# An antibody Fv against 2-amino-4-hydroxy-6-hydroxymethyldihydropteridine diphosphokinase

The surface this antibody covers takes in a helix with both hydrophobic and charged side chains, a loop bearing a tryptophan, and several strands with their adjoining loops. It belongs to 2-amino-4-hydroxy-6-hydroxymethyldihydropteridine diphosphokinase, a folate biosynthesis enzyme, here from a Poribacteria bacterium. Every structure and effect on binding below is computed by a predictive model rather than measured.

Target sequence: MVRPNQEPVYIGLGSNVGDRQLHIDHALDLLAEIVTIRMISSIYETDPVGYKMQAPFLNGVVEIRTMISPHDLFRKLQEIEIEVGRQPRFRWGPREIDLDILIYGDRIIDTPNLTIPHPEIHQRGFVLIPLCEIAANIIHPVLQKEIQYFRCSEPMQIKRVG

Starting Fv: VH: QVQLVQSGAEVKKPGSSVKVSCKASGYDFLMSIMHWVRQAPGQGLEWMGEIDPLSGGTDYNQRFKGRVTITADESTSTAYMELSSLRSEDTAVYYCARKPKNHRNVIDIWGQGTLVTVSS VL: DIVMTQTPLSLSVTPGQPASISCRSSQSLQDARGRNLLHWYLQKPGQSPQLLIYEASNRASGVPDRFSGSGSGTDFTLKISRVEAEDVGVYYCMQFLQPPATFGQGTKLEIK

This is the structural model for those sequences.
């Protein structure tokens, strides 16, 4: 049941270094301290593009409810990324965890530091497939199309692992 | 309007230090990484290092690691770059530049530059 | 360090004519997600650098569509379809894949 004054928010999770599942689990534990987690997608594994020596990505999507503004939520996700790993996403090198705001209700934000809905949702299978799993009926606020009508089964080398 | 305003030109003697400031306005200081890049006269661009103002974490070009210190003061939205043990080869224009924490992962706005001249 | 090599190092172009600048890196600039972390900057006379193209092919906000970027891996190209007087300056490619960030030597563009 959606509480009054709380919108559905979808967060992308990604990891391709170290114990990838441990990093995702740690991030979810920290997230649960500040927001209400409603649904978590299956975890999917995606082969890396280009360089064969890199570890595959694990990806998922989580639905949350929160009173935290989009900008404050972004800052808190950054703090979680720092707590989980030694090299935050916005600095050099591989990252233990990436946390992205994909959709924040029906809001549209386009500022120098924050773009919501995430501009690459419809182009990336590692986002679309887990998002379709838990949010098929949500309307993309910019493209005005339900998530289920995007290419949710695009043939990248993506497999469910958990 | 996003702006990076740097401190004024300096003339220094070899062996001394210089500290250049970069005051940010028009955006949330903690939501960008601040970079420092220099350009010697008639030369190209050389990356010096970066700081994440939220965590305080820094990375330096190994060429400068022993001589460069980058800091940030959240309360004034100001980043600083200090270069010690100055040599004549350090004569250059020094730029601050921001990399927004967003999906683009690219430096988008540069300060106006600060000329540091090292001569005896 | 990743070495970035630009060619040519200078160009003299008649207004209205096209220009093309090549950038070659000593190793692939693709990250694990397949993005090419290669960016193009213009430094106009007396000014600081300004972003033109990010991730090989995306125009920055406010950049005219006569500027385009292409390429992947180790070979990248910046094209200007019709050079205008305001396009004079030095063009730099830059890699942001791994520290230290490195730049090409620059290509000076002048109008005849």
């Amino acid at each position: 049941m959606v509480r009054p004054n709380q919108e559905p928010v979808y967060i992308g999770l990604g990891s391709n270094v170290g114990d990838r599942q441990l990093h995702i689990d740690h991030a979810l534990d920290l997230l649960a301290e500040i927001v209400t987690i409603r649904m978590i997608s299956s975890i999917y594994e995606t082969d890396p593009v280009g360089y064969k020596m890199q570890a595959p990505f694990l990806n998922g999507v989580v639905e949350i409810r929160t009173m935290i503004s989009p900008h404050d939520l972004f800052r808190k996700l950054q703090e979680i990324e720092i707590e989980v790993g030694r090299q935050p996403r916005f600095r050099w090198g591989p990252r233990e965890i990436d946390l992205d705001i994909l959709i924040y209700g029906d809001r549209i934000i386009d500022t120098p530091n924050l773009t919501i809905p995430h501009p690459e949702i419809h182009q990336r299978g590692f986002v679309l497939i887990p998002l379709c799993e838990i949010a098929a009926n949500i309307i993309h606020p910019v493209l005005q199309k339900e998530i289920q009508y995007f290419r949710c089964s695009e043939p990248m080398q993506i497999k469910r692992v958990g | 309007q996003v702006q990076l305003v740097q401190s004024g030109a300096e003339v220094k003697k070899p062996g001394s230090s210089v500290k250049v400031s970069c005051k940010a306005s028009g955006y949330d200081f903690l939501m960008s990484i601040m970079h420092w890049v220099r350009q010697a006269p008639g030369q190209g661009l050389e990356w010096m290092g970066e700081i994440d103002p939220l965590s305080g974490g820094t990375d330096y070009n190994q060429r400068f690691k022993g001589r460069v210190t980058i800091t940030a003061d959240e309360s004034t939205s100001t980043a600083y770059m200090e270069l010690s043990s100055l040599r004549s080869e350090d004569t250059a224009v020094y730029y601050c530049a921001r990399k927004p924490k967003n999906h683009r992962n690219v430096i988008d706005i540069w300060g106006q530059g600060t000329l540091v001249t090292v001569s005896s | 360090d990743i070495v970035m090599t630009q060619t040519p190092l200078s160009l003299s172009v008649t207004p209205g004519q096209p220009a093309s600048i090549s950038c070659r890196s000593s190793q692939s600039l693709q990250d694990a997600r397949g993005r090419n972390l290669l960016h193009w900057y213009l430094q106009k006379p007396g000014q600081s650098p300004q972003l033109l193209i990010y991730e090989a092919s995306n125009r920055a906000s406010g950049v005219p569509d006569r500027f385009s970027g292409s390429g992947s891996g180790t070979d990248f190209t910046l094209k200007i379809s019709r050079v205008e007087a305001e396009d004079v300056g030095v063009y730099y490619c830059m890699q942001f894949l791994q520290p230290p960030a490195t730049f090409g030597q620059g290509t000076k563009l002048e109008i005849k």

Heavy and light chain residues carry the prefixes H: and L:, and target residues carry none. Numbering is sequential along each chain and follows no antibody scheme. Each trial makes a substitution in the incumbent, the best design so far, and is judged against it.

## Heavy chain CDR2 and CDR3

What happens when H:Asp52Gly removes a side chain from CDR-H2?

The substitution is predicted to be harmful, and the starting design stays the incumbent. H:Asp52 only grazes Gln78, yet the glycine variant cannot be placed reliably on the target. So faint a contact does not explain the result, though glycine's flexibility may loosen the loop.

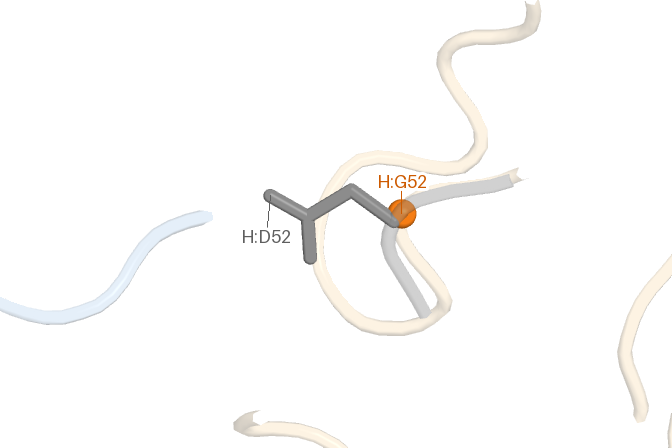
H:Asp52Gly, with the old binder overlaid on the new pose and no target residue near enough to draw; close-ups show old side chains in gray, new ones in orange and target residues in blue. Throughout, dashed lines are the polar contacts of just the one model drawn; the text follows the consensus of the predictions, so the two can differ.

How does H:Asn102Ile fare in CDR-H3?

It is computed to be unfavorable and is dropped. The asparagine hydrogen bonds to the backbone of Pro112 and rests against Asn113, whereas the variant has no dependable pose. Isoleucine's side chain cannot form that bond, which suggests that this stretch of target backbone prefers a polar partner.

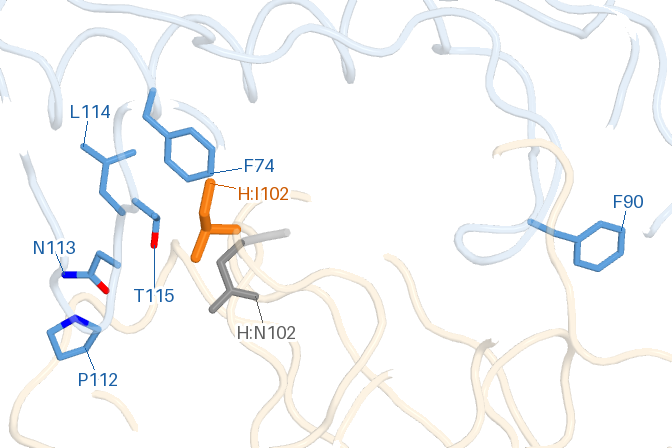
H:Asn102Ile, shown with target residues including Pro112, Asn113 and Thr115.

## Light chain CDR1 and the surface around Phe57

What does L:Arg33Leu do?

This trial is predicted to be harmful, so arginine stays. L:Arg33 lies against Phe57 and Phe126, and with leucine the complex becomes uncertain. Arginine's long chain and flat, charged tip suit aromatic rings, and the shorter leucine may be unable to span them.

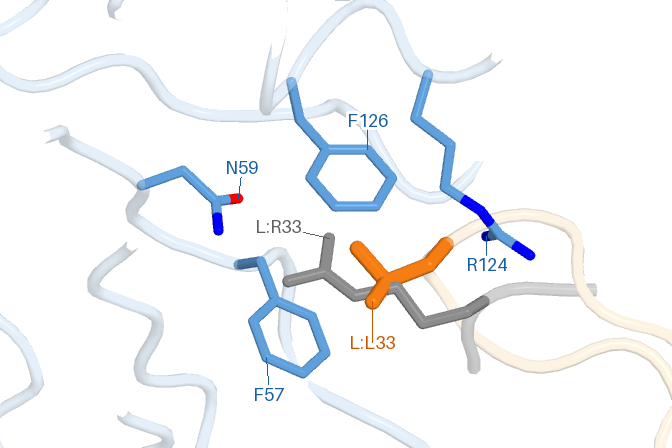
L:Arg33Leu with the target's Phe57, Asn59, Arg124 and Phe126.

Next door, what is the effect of L:Ala32Gln?

It is predicted to be harmless but no improvement, and alanine is kept. Both residues make a backbone-to-backbone hydrogen bond with Val49 and touch Phe57, while glutamine also reaches Gln54. The heavy chain gains packing on His71, Gln78 and Glu79 but loses the hydrogen bond from H:Lys101 to Gln78. Added contacts need not make a better design.

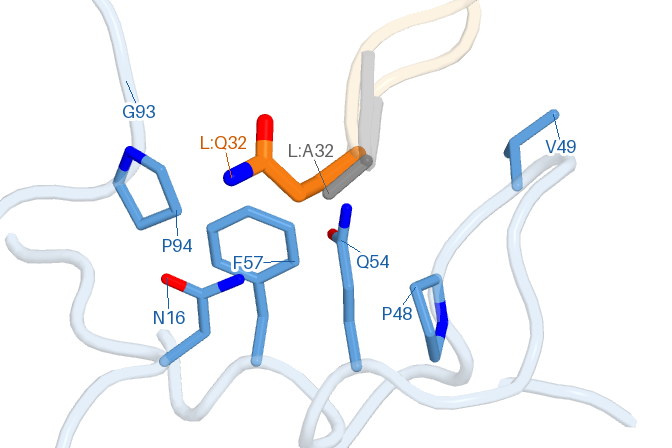
L:Ala32Gln among target residues including Val49, Gln54 and Phe57.

## Contacts with the helix and the target's loops

How does the design respond to H:Leu54Val?

The shorter side chain is computed to be unfavorable and is not adopted. Leucine nestles against Gln78 and Ile82 on the target helix, while the valine variant yields no trustworthy arrangement. Both are hydrophobic, so reach or shape probably matters here.

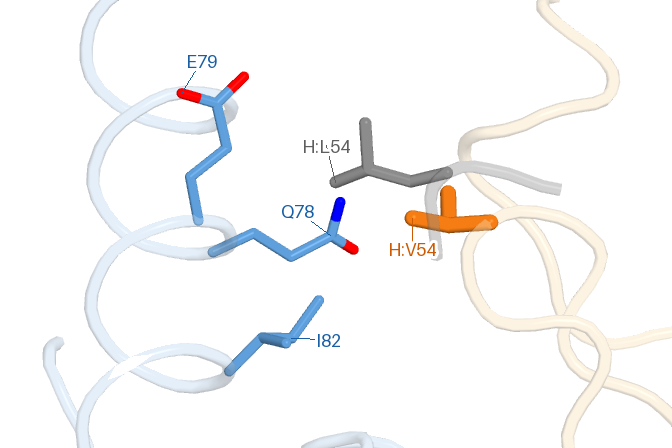
H:Leu54Val beside the target's Gln78, Glu79 and Ile82.

What comes of putting a small, uncharged polar residue in CDR-H2 with H:Asp52Thr?

Threonine is predicted to be harmful, leaving the incumbent unchanged. Aspartate's slight contact with Gln78 gives way to a complex that cannot be modelled with confidence. Flexibility alone would not account for both glycine and threonine, so the loop may depend on aspartate's particular charge or shape.

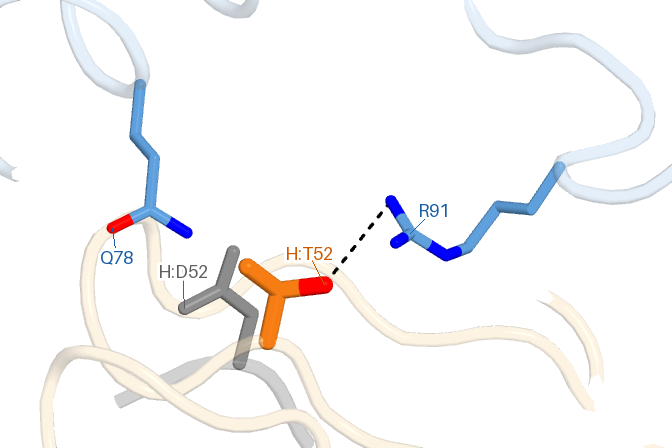
H:Asp52Thr with the target's Gln78 and Arg91.

Where does L:Ala32Leu leave the design?

The substitution is computed to be unfavorable and is set aside. Alanine bonds through its backbone to Val49 and sits against Phe57, but the leucine variant finds no reliable placement. Since glutamine is tolerated, size alone is an unlikely cause. A branched, nonpolar side chain may fit this partly polar spot poorly.

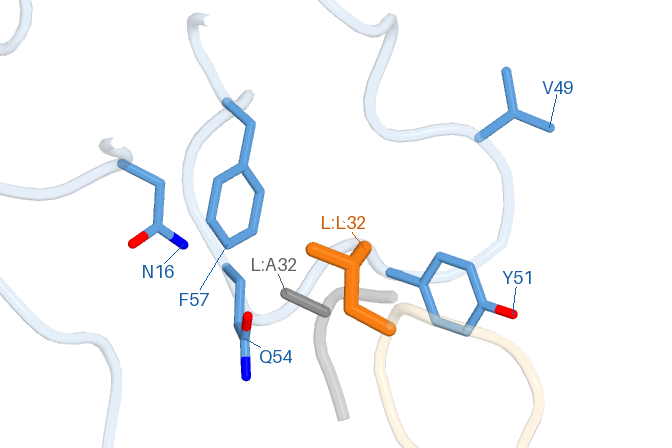
L:Ala32Leu with the target's Asn16, Val49, Tyr51, Gln54 and Phe57.

What follows from H:Ile33Asn in CDR-H1?

The computed effect is neutral, and isoleucine remains. It only brushes Phe90, and asparagine makes no consistent target contact, so there seems little to lose. Elsewhere, H:Leu54 picks up Glu79 while H:Lys101 gives up its hydrogen bond to Gln78.

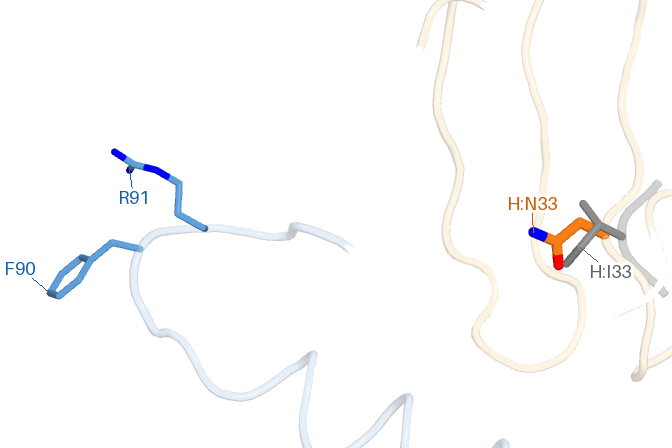
H:Ile33Asn near the target's Phe90 and Arg91.

How does L:Pro99Val play out in CDR-L3?

Valine is predicted to be harmful, so proline is retained. L:Pro99 helps enclose the target's Trp92, together with L:Phe96, L:Ala101, H:Trp47 and H:Glu50. The variant's pose is too uncertain to read. Proline's ring may both offer a good surface to the indole and hold the loop in shape.

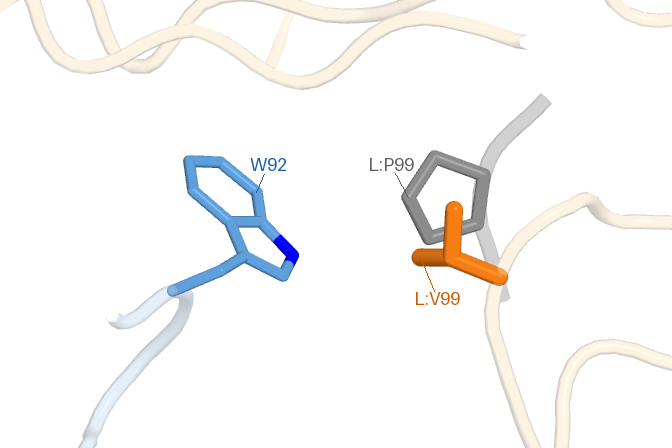
L:Pro99Val with the target's Trp92.

## Heavy chain CDR1 on the helix

What does exchanging hydrophobic residues through H:Met31Leu bring?

It is predicted to be helpful, and this variant becomes the incumbent. Methionine touches Phe74 and hydrogen bonds through its backbone to Asn113. Leucine keeps both interactions and also packs against His71, Arg75, Gln78 and Asn113, so its branched shape appears to fit better between helix and loop.

Nearby, H:Asp28 gains packing and a hydrogen bond with His71, and H:Val2 meets Pro112. H:Lys101 loses its hydrogen bond to Gln78, and H:Asn102 eases away from Asn113.

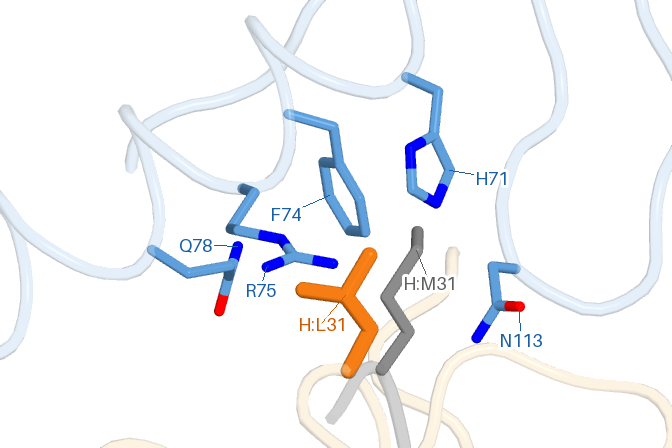
H:Met31Leu with the target's His71, Phe74, Arg75, Gln78 and Asn113.

With H:Leu31 in place, what does H:Asp28Trp do?

This substitution is computed to be strongly unfavorable and is discarded. Aspartate forms a salt bridge with Arg75, packs and hydrogen bonds with His71, and bonds through its backbone to Asn113. With tryptophan, no credible pose emerges. Losing the charge that pairs with Arg75, adding bulk, or both could be responsible.

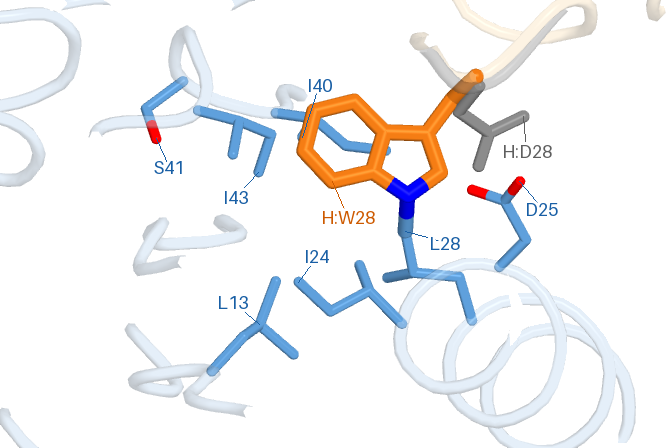
H:Asp28Trp, with the old binder overlaid on the new pose and target residues including Leu13, Ile24, Asp25 and Ile40.

## Heavy chain loops across the site

What is the result of lengthening an amide side chain with H:Asn102Gln?

Glutamine is computed to be favorable and joins H:Leu31 in the incumbent. By this stage asparagine only skims Pro112 and Asn113. Glutamine lies against Phe74, Leu114 and Thr115 and hydrogen bonds to the Thr115 backbone. Its extra methylene plausibly adds reach while preserving the polar tip that isoleucine lacks. H:Arg98 also gains a hydrogen bond to the Pro112 backbone, while H:Leu31 loses its backbone bond to Asn113.

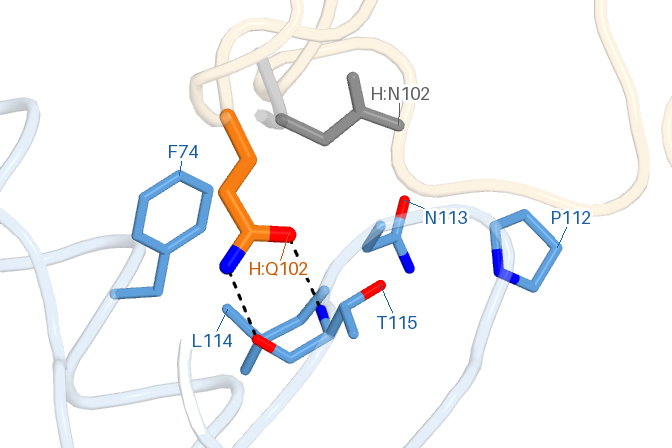
H:Asn102Gln with target residues including Phe74, Leu114 and Thr115.

How does an aromatic ring fare in the trial of H:Ile33Tyr?

It is predicted to be harmless, with no real gain, and is not carried forward. Isoleucine has no persistent target contact in this incumbent. Tyrosine leans on Arg91 and hydrogen bonds to Arg95, and H:Gln102 adds a hydrogen bond to Thr115. Bonds to flexible surface arginines may be worth little more than the bonds to water they replace.

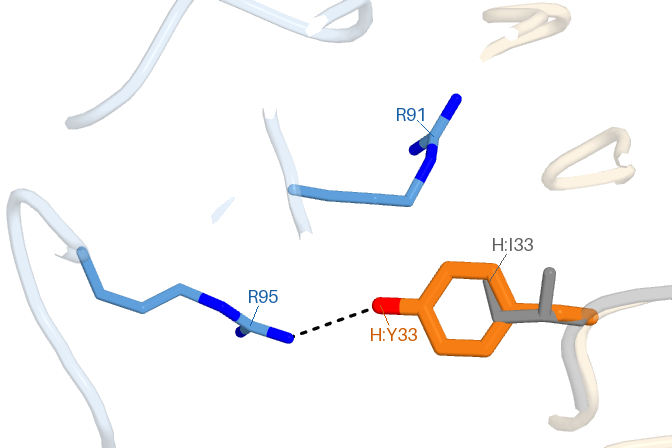
H:Ile33Tyr with the target's Arg91 and Arg95.

What happens when H:Lys99Thr removes a charge from CDR-H3?

The change is predicted to be helpful and enters the incumbent. Neither residue touches the target steadily, so the effect is probably indirect. H:Arg104 gains a hydrogen bond to Gln78 and a salt bridge with Glu81, and H:Lys101 settles against Phe74, while H:His103 leaves His118 and Pro119. Threonine may favor a loop shape that turns these neighbors toward the helix.

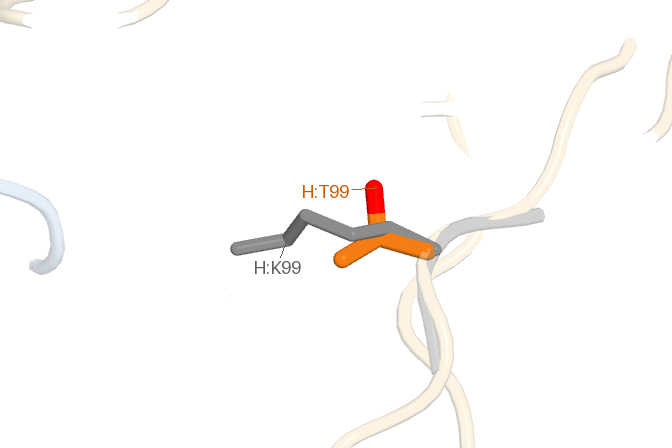
H:Lys99Thr, with no target residue close enough to be drawn.

What does a hydrophobic side chain do in H:Asp52Ile?

Isoleucine is predicted to be very harmful, and the incumbent stands. Aspartate here just grazes Ile82, and isoleucine just grazes Arg89. L:Ala101 loses contact with Trp92, although H:Tyr27 meets Asn113 and H:Leu31 regains Gln78 and its backbone bond to Asn113. These shifts do not explain so large a drop, but a structural role for aspartate would fit all the replacements tried.

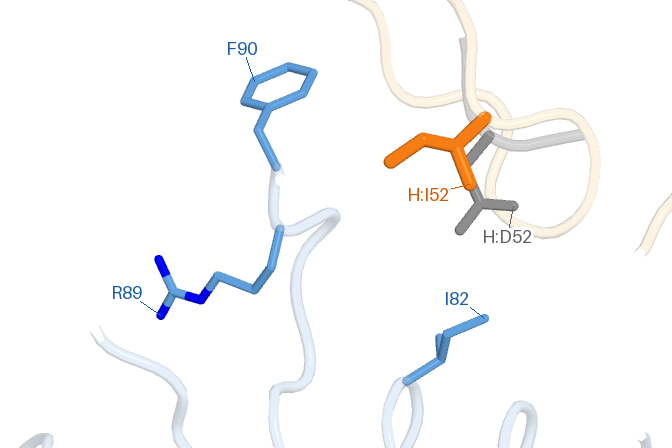
H:Asp52Ile with the target's Ile82, Arg89 and Phe90.

## The whole interface

The best design overall carries H:Met31Leu + H:Lys99Thr + H:Asn102Gln. It is computed to be far more favorable than the start, and its interface is modelled with confidence.

Final Fv: VH: QVQLVQSGAEVKKPGSSVKVSCKASGYDFLLSIMHWVRQAPGQGLEWMGEIDPLSGGTDYNQRFKGRVTITADESTSTAYMELSSLRSEDTAVYYCARTPKQHRNVIDIWGQGTLVTVSS VL: DIVMTQTPLSLSVTPGQPASISCRSSQSLQDARGRNLLHWYLQKPGQSPQLLIYEASNRASGVPDRFSGSGSGTDFTLKISRVEAEDVGVYYCMQFLQPPATFGQGTKLEIK

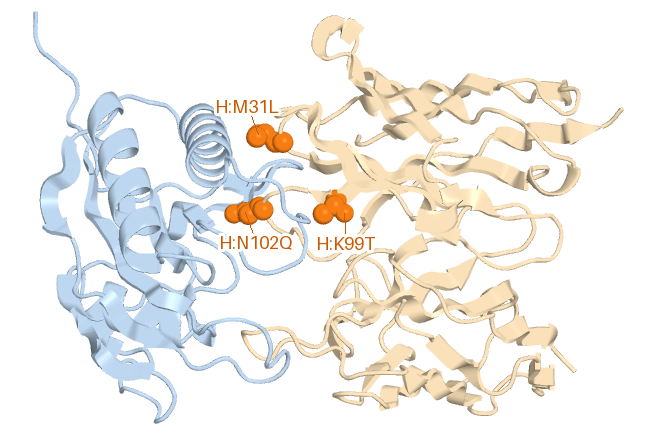
The final complex, with the target in pale blue, the binder in pale orange and the side chains that differ from the start as orange spheres.

Along the target helix, the predictions favor a small acidic residue, H:Asp28, facing His71 and Arg75. They also favor hydrophobic side chains of leucine's shape, with H:Leu31 against Phe74 and H:Leu54 against Gln78 and Ile82. In CDR-H3 they prefer the long amide of H:Gln102, which reaches the Thr115 backbone, and the small, uncharged H:Thr99, in whose presence H:Arg104 pairs with Glu81.

Away from the helix, the modelled interface rests on the pocket around Trp92, including L:Pro99, and on the long side chain of L:Arg33 across Phe57 and Phe126. Either alanine or glutamine at L:32 preserves the backbone bond to Val49, while H:33 accepts isoleucine, asparagine or tyrosine with little difference.

The predictions argue against shortening H:Leu54, replacing L:Pro99 with valine, or placing bulky hydrophobic residues at H:28, H:102, L:32 and L:33. They also favor leaving H:Asp52 alone, because every replacement tried is computed to be unfavorable even though it scarcely meets the target.